# Shaping a minibinder for YbeY

The target is the endoribonuclease YbeY from Spiroplasma, or possibly one domain of it. The binding site spans a helix, neighbouring strands and several loops.

Target sequence: MQNLSFSNSTSLDLLEFQFLYEEIYAAAINTLSIKKPVLLSVNFIDKDEALNLNSYFRSKNYVPDVLSFPAELSDFSSILSEDEISEIGDIFICYDEALNKSKRYQHSIREEMAFLFVHGFLHLLGYDHEKSSLDEKVMFELQDSILLKIGISYNIVFDELDYLRG

The starting binder, 87 residues long, meets this site with two helices: GKKKSSSKDEKKEELQKLKNFATVLAVLLKSLPQKIPFLFRLLEENPKDDKKSKQLIELILKHKEKFKAIVKEFKKVQKEIKEIEKQ

In silico complex, binder last:
């Protein structure tokens, strides 16, 4: 069953990552014990679109690799209920910036794209590594656990933490 | 302290802000239409669950109204850009 809505405004063929993201979604649902349908969108965008979204919504003037926009009321307790469908929000991913990041921090593009999705997904669920170092540890441990279920080991390098925290 | 711009600089800044906003609206116009057929597909997969069907129908209607509102705003912003560029 497909629970992700995909759009792609780029000229790139990104279908392989749609299949990857469905695998990660299933692993995340299992890891977090989420019982109801959790719906979200994943939108592939180019650098210009990413910059404009970041500028407009975040007041930041750089090209991001991922932006996540939570739905207004994502209540974690309601996500655990089997009786309610929940839209948790929208994820926008810039492949070109993900490729730049993968080269900079020595990850494969597959590892990088997987990390961006799981990271954005946890943000939509209300995990926020910027609140405290404990929240950061919890979020990164969940990311690792989810990715490992699909055979991906993502090693965050030291200077990459500054980028992610930024 | 932000410096005060001249009248010509204020027009350029306003135009750039409108163009940036038009781009944001265009991104949303590309992403939102994909949600509606996705939700209809989910509705077809759950024909015997009346509660889920009602929720899915409500989501479809919500996104149709959101799409209409974004189309209206996009047209308004494009008109505004044309008026400023005409000056």
């Amino acid at each position: 069953m497909q629970n992700l809505s995909f759009s792609n405004s780029t000229s790139l063929d990104l279908l392989e990552f749609q299949f990857l993201y469905e695998e990660i979604y299933a692993a995340a649902i299992n890891t977090l014990s989420i019982k109801k349908p959790v719906l979200l969108s994943v939108n592939f965008i180019d650098k210009d679109e990413a910059l404009n979204l970041n500028s407009y919504f975040r007041s930041k003037n750089y090209v991001p690799d991922v932006l996540s926009f939570p739905a207004e009321l994502s209540d974690f307790s309601s996500i655990l209920s089997e009786d309610e469908i929940s839209e948790i929000g929208d994820i926008f991913i810039c492949y070109d910036e993900a490729l730049n990041k993968s080269k900079r921090y020595q990850h494969s593009i597959r590892e990088e794209m997987a990390f961006l999705f799981v990271h954005g997904f946890l943000h939509l669920l209300g995990y926020d590594h910027e609140k405290s170092s404990l929240d950061e540890k919890v979020m990164f441990e969940l990311q690792d656990s989810i990715l490992l279920k699909i055979g991906i080991s993502y090693n965050i390098v030291f200077d990459e933490l500054d980028y992610l925290r930024g | 302290g932000k410096k005060k711009s001249s009248s010509k600089d204020e027009k350029k800044e306003e135009l750039q802000k409108l163009k940036n906003f038009a781009t944001v609206l265009a991104v949303l116009l590309k992403s939102l239409p994909q949600k509606i057929p996705f939700l209809f597909r989910l509705l077809e997969e759950n024909p015997k669950d009346d509660k889920k069907s009602k929720q899915l129908i409500e989501l479809i209607l919500k996104h149709k109204e959101k799409f209409k509102a974004i189309v209206k705003e996009f047209k308004k912003v494009q008109k505004e850009i044309k008026e400023i560029e005409k000056q």

All structures and changes in binding described here are a computational model's predictions, not laboratory observations. Each mutant alters the current lead, initially the starting binder.

## The second helix and the target's loop

What happens with K51→M, Q55→E and L59→F in the second helix? The mutant is inferior by the score. M51 nearly loses touch with target D83, while F59 reaches target L39 and I85 as well as E87. E55 keeps a hydrogen bond to the target's I85 backbone but sits near its E84, suggesting charge repulsion.

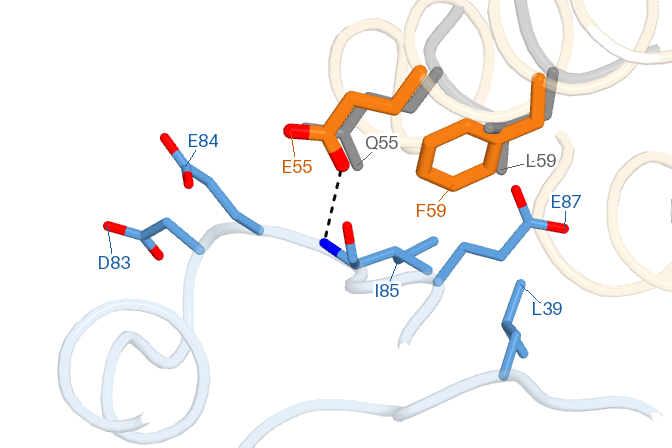
Q55→E and L59→F near target L39, D83, E84, I85 and E87, with old side chains gray, new ones orange and target residues blue. Only one of the repeated predictions is pictured each time, with dashes for its possible hydrogen bonds; the text goes by what most predictions agree on, which may be fewer bonds.

How does pairing L42→G in the first helix with H63→K in the second fare? It is far inferior by the score, with no reliable pose. L42 lay against target L39, and H63 hydrogen-bonded to target E87. Glycine removes a greasy side chain and may loosen the helix.

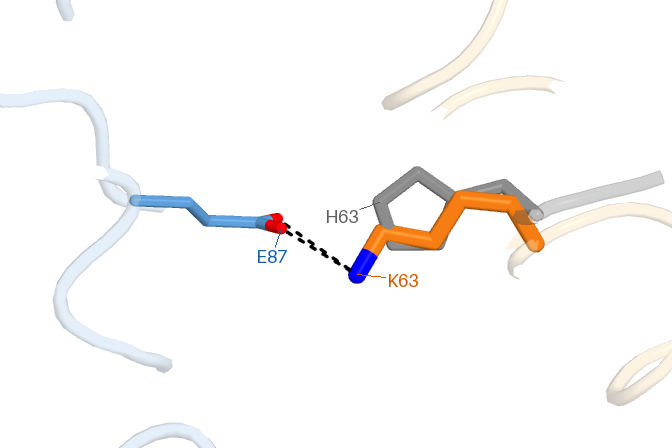
H63→K beside target E87.

## The first helix across the target's helix and strands

What comes of V24→I, L42→I and L56→F? The score rates this mutant inferior. All three keep their target partners: N52, L53, Y56 and F57 for position 24, L39 for 42, and I85 for 56. Elsewhere, binder K30 loses its salt bridge to target E49 and binder Q55 its backbone hydrogen bond, so the new shapes may shift the fit.

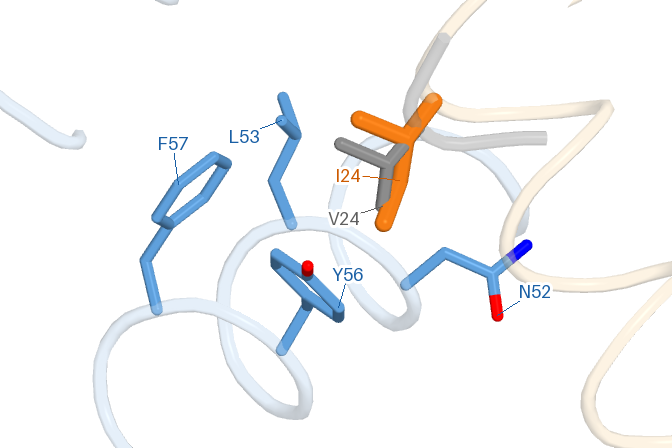
V24→I among target N52, L53, Y56 and F57.

And V24→T with L28→P and K51→D? The result is far inferior by the score and has no dependable pose. Threonine brings a hydroxyl to valine's largely hydrophobic patch, and aspartate puts an acid where lysine met target D83. L28 only grazed target F92, but proline there could break the helix.

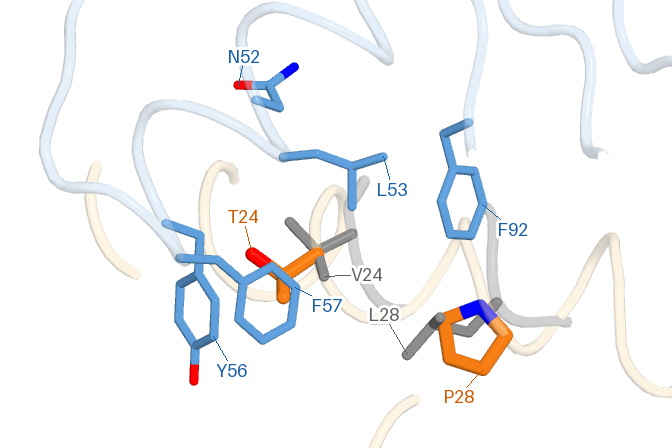
V24→T and L28→P laid onto the earlier pose, with target N52, L53, Y56, F57 and F92.

What if V24→I accompanies K35→N? By the score it is far inferior, and the model cannot place it confidently. Asparagine cannot reproduce K35's salt bridge to target D90. Since the earlier I24 mutant still docked, that charge may matter.

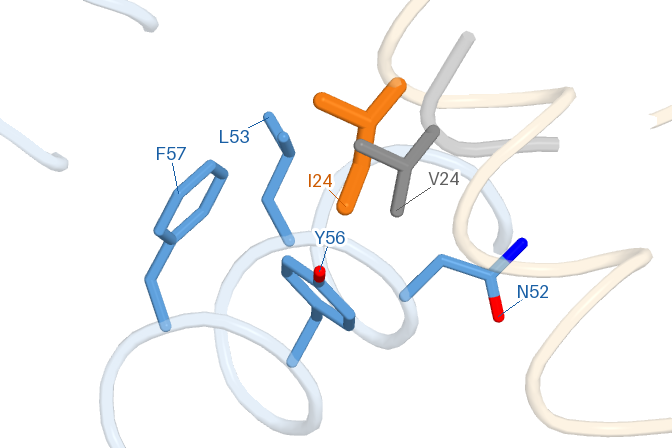
V24→I beside target N52, L53, Y56 and F57.

Where do S31→N, F38→Y and H63→G leave the binder? Far inferior by the score, with an uncertain pose. S31 rested on target N43, F38 covered target Q2 through S5 and L39, and H63 bonded to target E87. Crowding at the strands or losing that bond could be responsible.

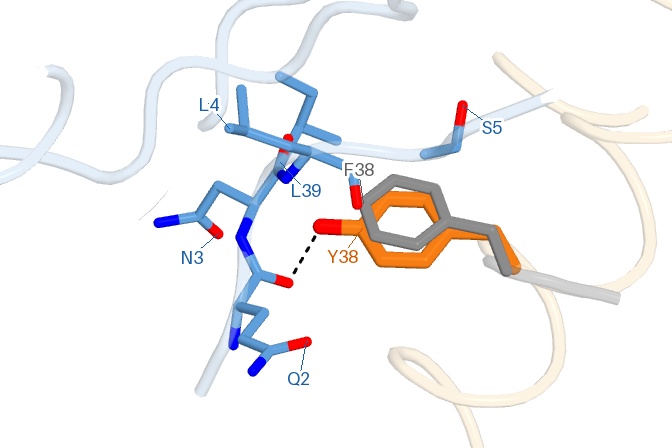
F38→Y near target Q2, N3, L4, S5 and L39.

What follows from T23→I, L39→Y and E58→D? This mutant is far superior by the score and becomes the current lead. I23 still touches target N52, and position 58 has no steady contact either way. Where leucine hardly reached the target, Y39 lies against target L39 and hydrogen-bonds to E87. Binder K35 adds a salt bridge to that same glutamate. Better filling around position 39 is a plausible cause.

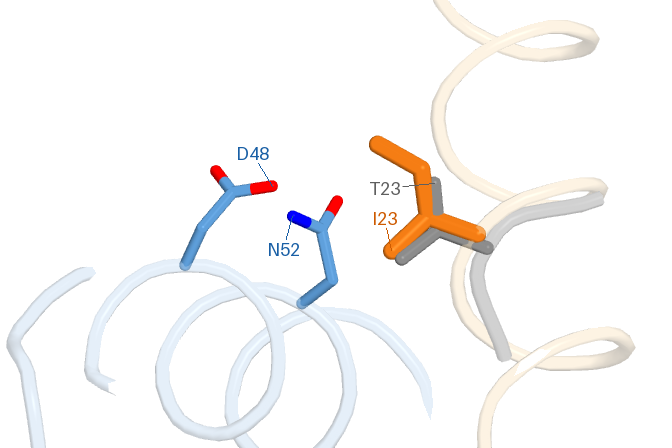
T23→I near target D48 and N52.

## The edge strand and the nearby loop

How do F38→M and K52→I perform? They are superior by the score, and both are carried forward. Flexible M38 keeps target N3, L4 and S5, trading Q2 for L39. I52 offers target I85 a hydrophobic partner and also reaches E84. Binder K35 gains a hydrogen bond to the target's G89 backbone. These gains apparently outweigh the bonds that binder K62 and H63 lose with target E87.

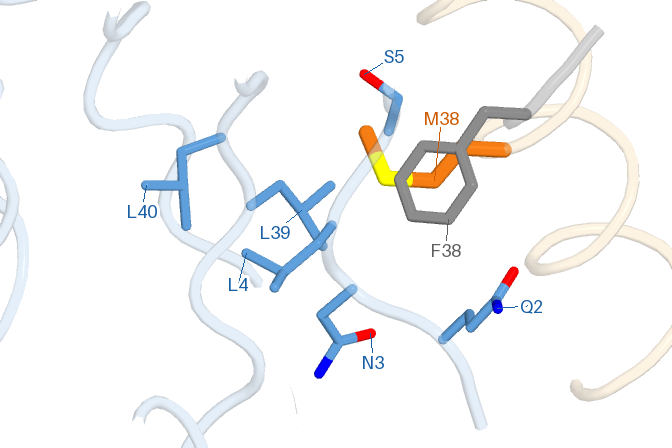
F38→M beside target Q2, N3, L4, S5, L39 and L40.

What about V27→Q, M38→K and E45→M? The combination is far inferior by the score, and no convincing pose emerges. V27 sat against target E49, L53 and F92, and M38 against the edge strand, while E45 merely brushed target M1. Polar groups at the two packed positions are probably costly to bury.

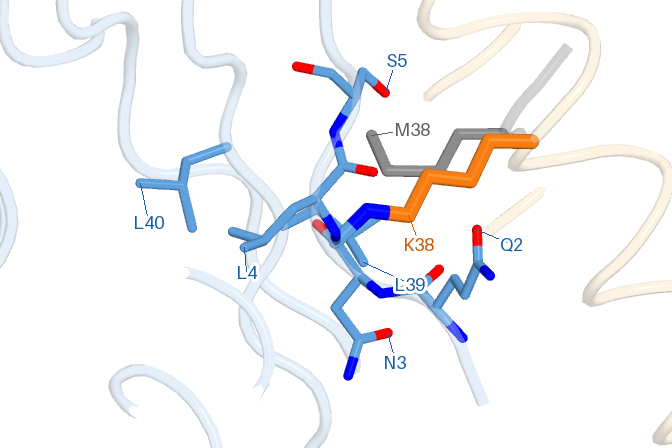
M38→K near target Q2, N3, L4, S5, L39 and L40.

What do S7→P, S31→N and Q34→E bring? A mutant far inferior by the score. Binder position 7 stays off the interface, and E34 keeps target F6 and S7. N31 hydrogen-bonds to target S41 and N43 but leaves F92, and binder K35 loses its bond to target G89. These modest shifts do not clearly explain so large a drop.

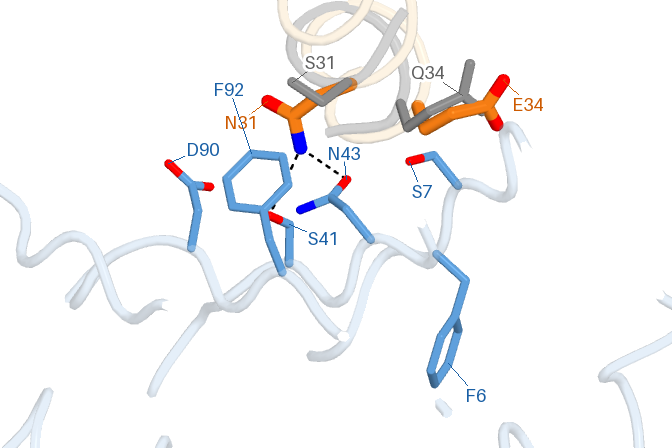
S31→N and Q34→E with target F6, S7, S41, N43, D90 and F92.

How does the binder respond to P33→S, Y39→F and Q55→A? It is superior by the score, making this the current lead. F39 keeps target L39 and E87 without the hydrogen bond, and A55 gives up all of glutamine's contacts with target D83 through I85. S33 makes no steady contact, but removing proline may regularize the helix. Consistent with that, binder L28 now reaches target F57, and binder K30 bonds to the target's N8 backbone.

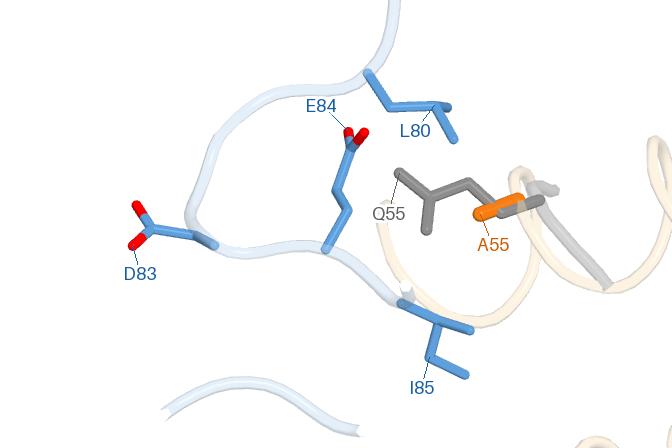
Q55→A near target L80, D83, E84 and I85.

## The middle of the first helix and its flanks

What is the effect of F21→K, I23→T and Q34→E? The mutant is about level by the score, so the current lead stays. K21 still lies on target Y56, T23 touches target N52 as well as E49, and E34 retains target F6 and S7. Binder K30 loses its backbone bond. These positions seem tolerant, which casts suspicion away from E34 in the earlier drop.

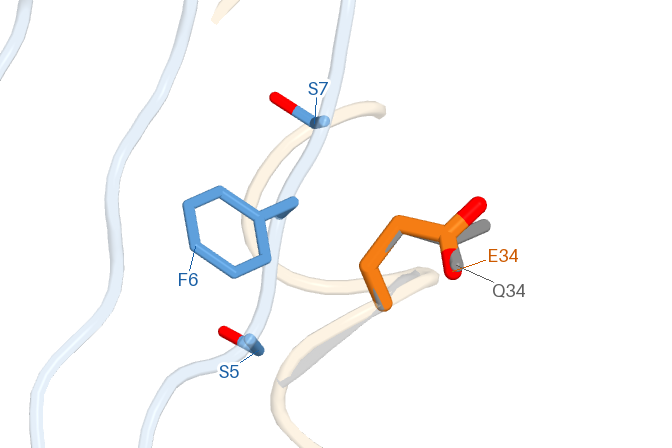
Q34→E beside target S5, F6 and S7.

How do S31→D and L56→I turn out? Far inferior by the score. S31 had hydrogen-bonded to target S41 and N43 and touched F92, while L56 met target I85. Neither replacement holds a steady contact, and binder K30 loses target N8 and S9. An acid near target D90 may be unwelcome.

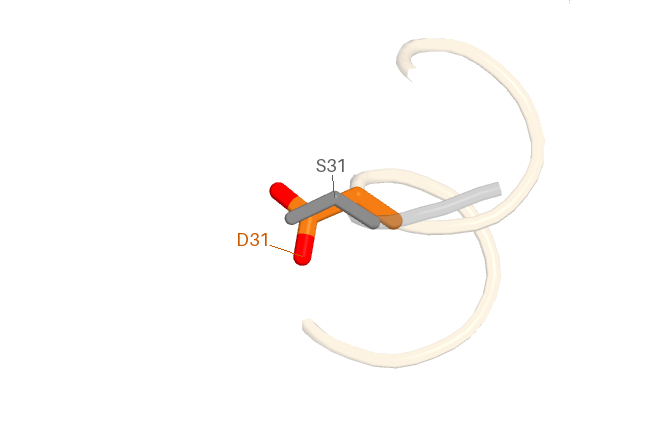
S31→D with the old binder laid onto the new pose, where no target residue is close enough to draw.

What results from V27→T, K30→F and I52→F? The score is essentially unchanged, and none is kept. T27 retains valine's shape and target F92, adding L53 and a hydrogen bond to E49. F30 exchanges a backbone bond for wider contact along target S7 through S9, and F52 adds target P37 to I85. Lost bonds from binder S31 and K35 may offset these gains.

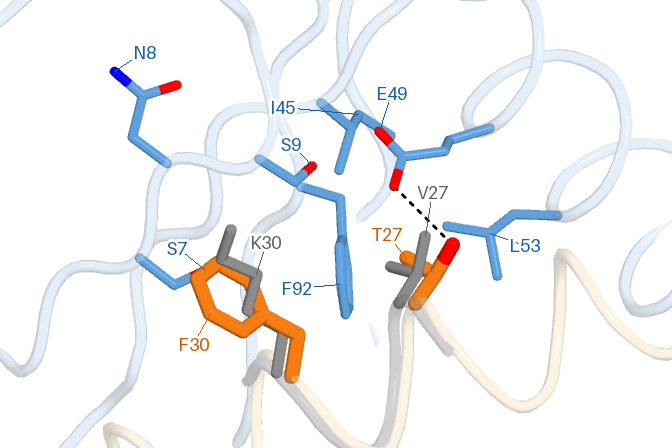
V27→T and K30→F with target S7, N8, S9, I45, E49, L53 and F92.

Where does the score put L28→F, S31→N and E45→T? It finds them inferior. F28 extends from target F57 to L53 and F92, and position 45 has no steady contact. N31 adds a hydrogen bond to target D90 but leaves F92. Binder K35 and F39 lose packing with target E87, so extra bulk may displace the helix.

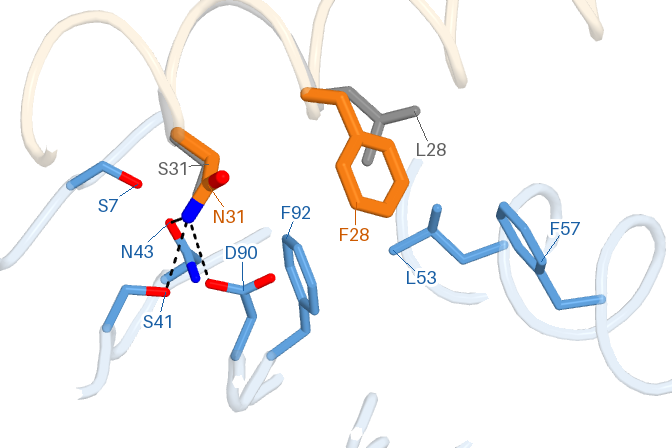
S31→N and L28→F with target S7, S41, N43, L53, F57, D90 and F92.

And how do V24→M, L28→Y and K30→L compare? They are inferior by the score. M24 keeps target Y56 and F57 but loses N52 and L53. Y28 spreads onto target L53 and F92, while binder S31 loses F92. L30 touches target S7 and S9 but lacks lysine's bond to N8. Larger residues again appear to disturb the fit.

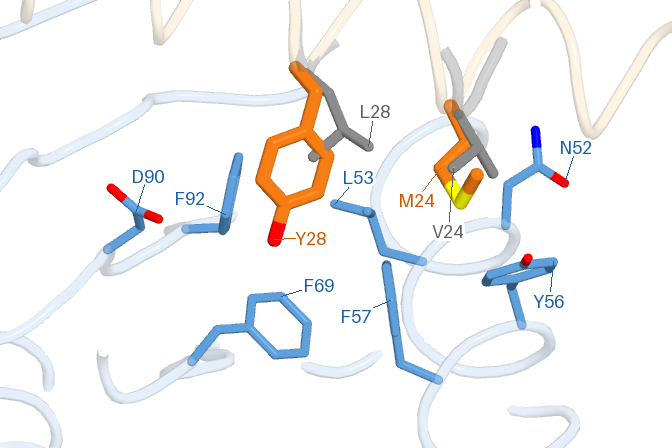
V24→M and L28→Y with target N52, L53, Y56, F57, F69, D90 and F92.

## The whole interface

The best design carries T23→I, P33→S, F38→M, L39→F, K52→I, Q55→A and E58→D. It is far superior to the start by the score, with a confidently predicted interface.

Final sequence: GKKKSSSKDEKKEELQKLKNFAIVLAVLLKSLSQKIPMFFRLLEENPKDDKISKALIDLILKHKEKFKAIVKEFKKVQKEIKEIEKQ

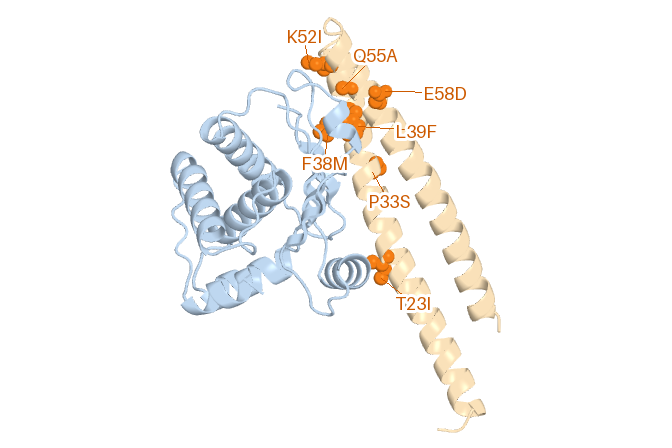
The final complex, with the target pale blue, the binder pale orange and side chains that differ from the start as orange spheres.

What does this target want? Replacements always came in groups, so individual preferences are inferences. The predictions favor compact side chains against the target's L53, Y56, F57 and F92: valine at binder position 24, valine or similarly shaped threonine at 27, and leucine at 28. They favor a small serine at 31 for target S41 and N43, and lysine at 35 for target E87, D90 and the G89 backbone.

They also favor methionine at binder position 38 along the edge strand, an aromatic ring at 39, and hydrophobic residues at 42, 52 and 56 against target L39 and I85. Binder positions 21, 23, 30 and 34 look more permissive. The predictions argue against extra bulk at 24, 28 or 31, losing the charge at 35 or adding one at 38, acids facing the target's acidic residues, and proline or glycine within the contacting helices.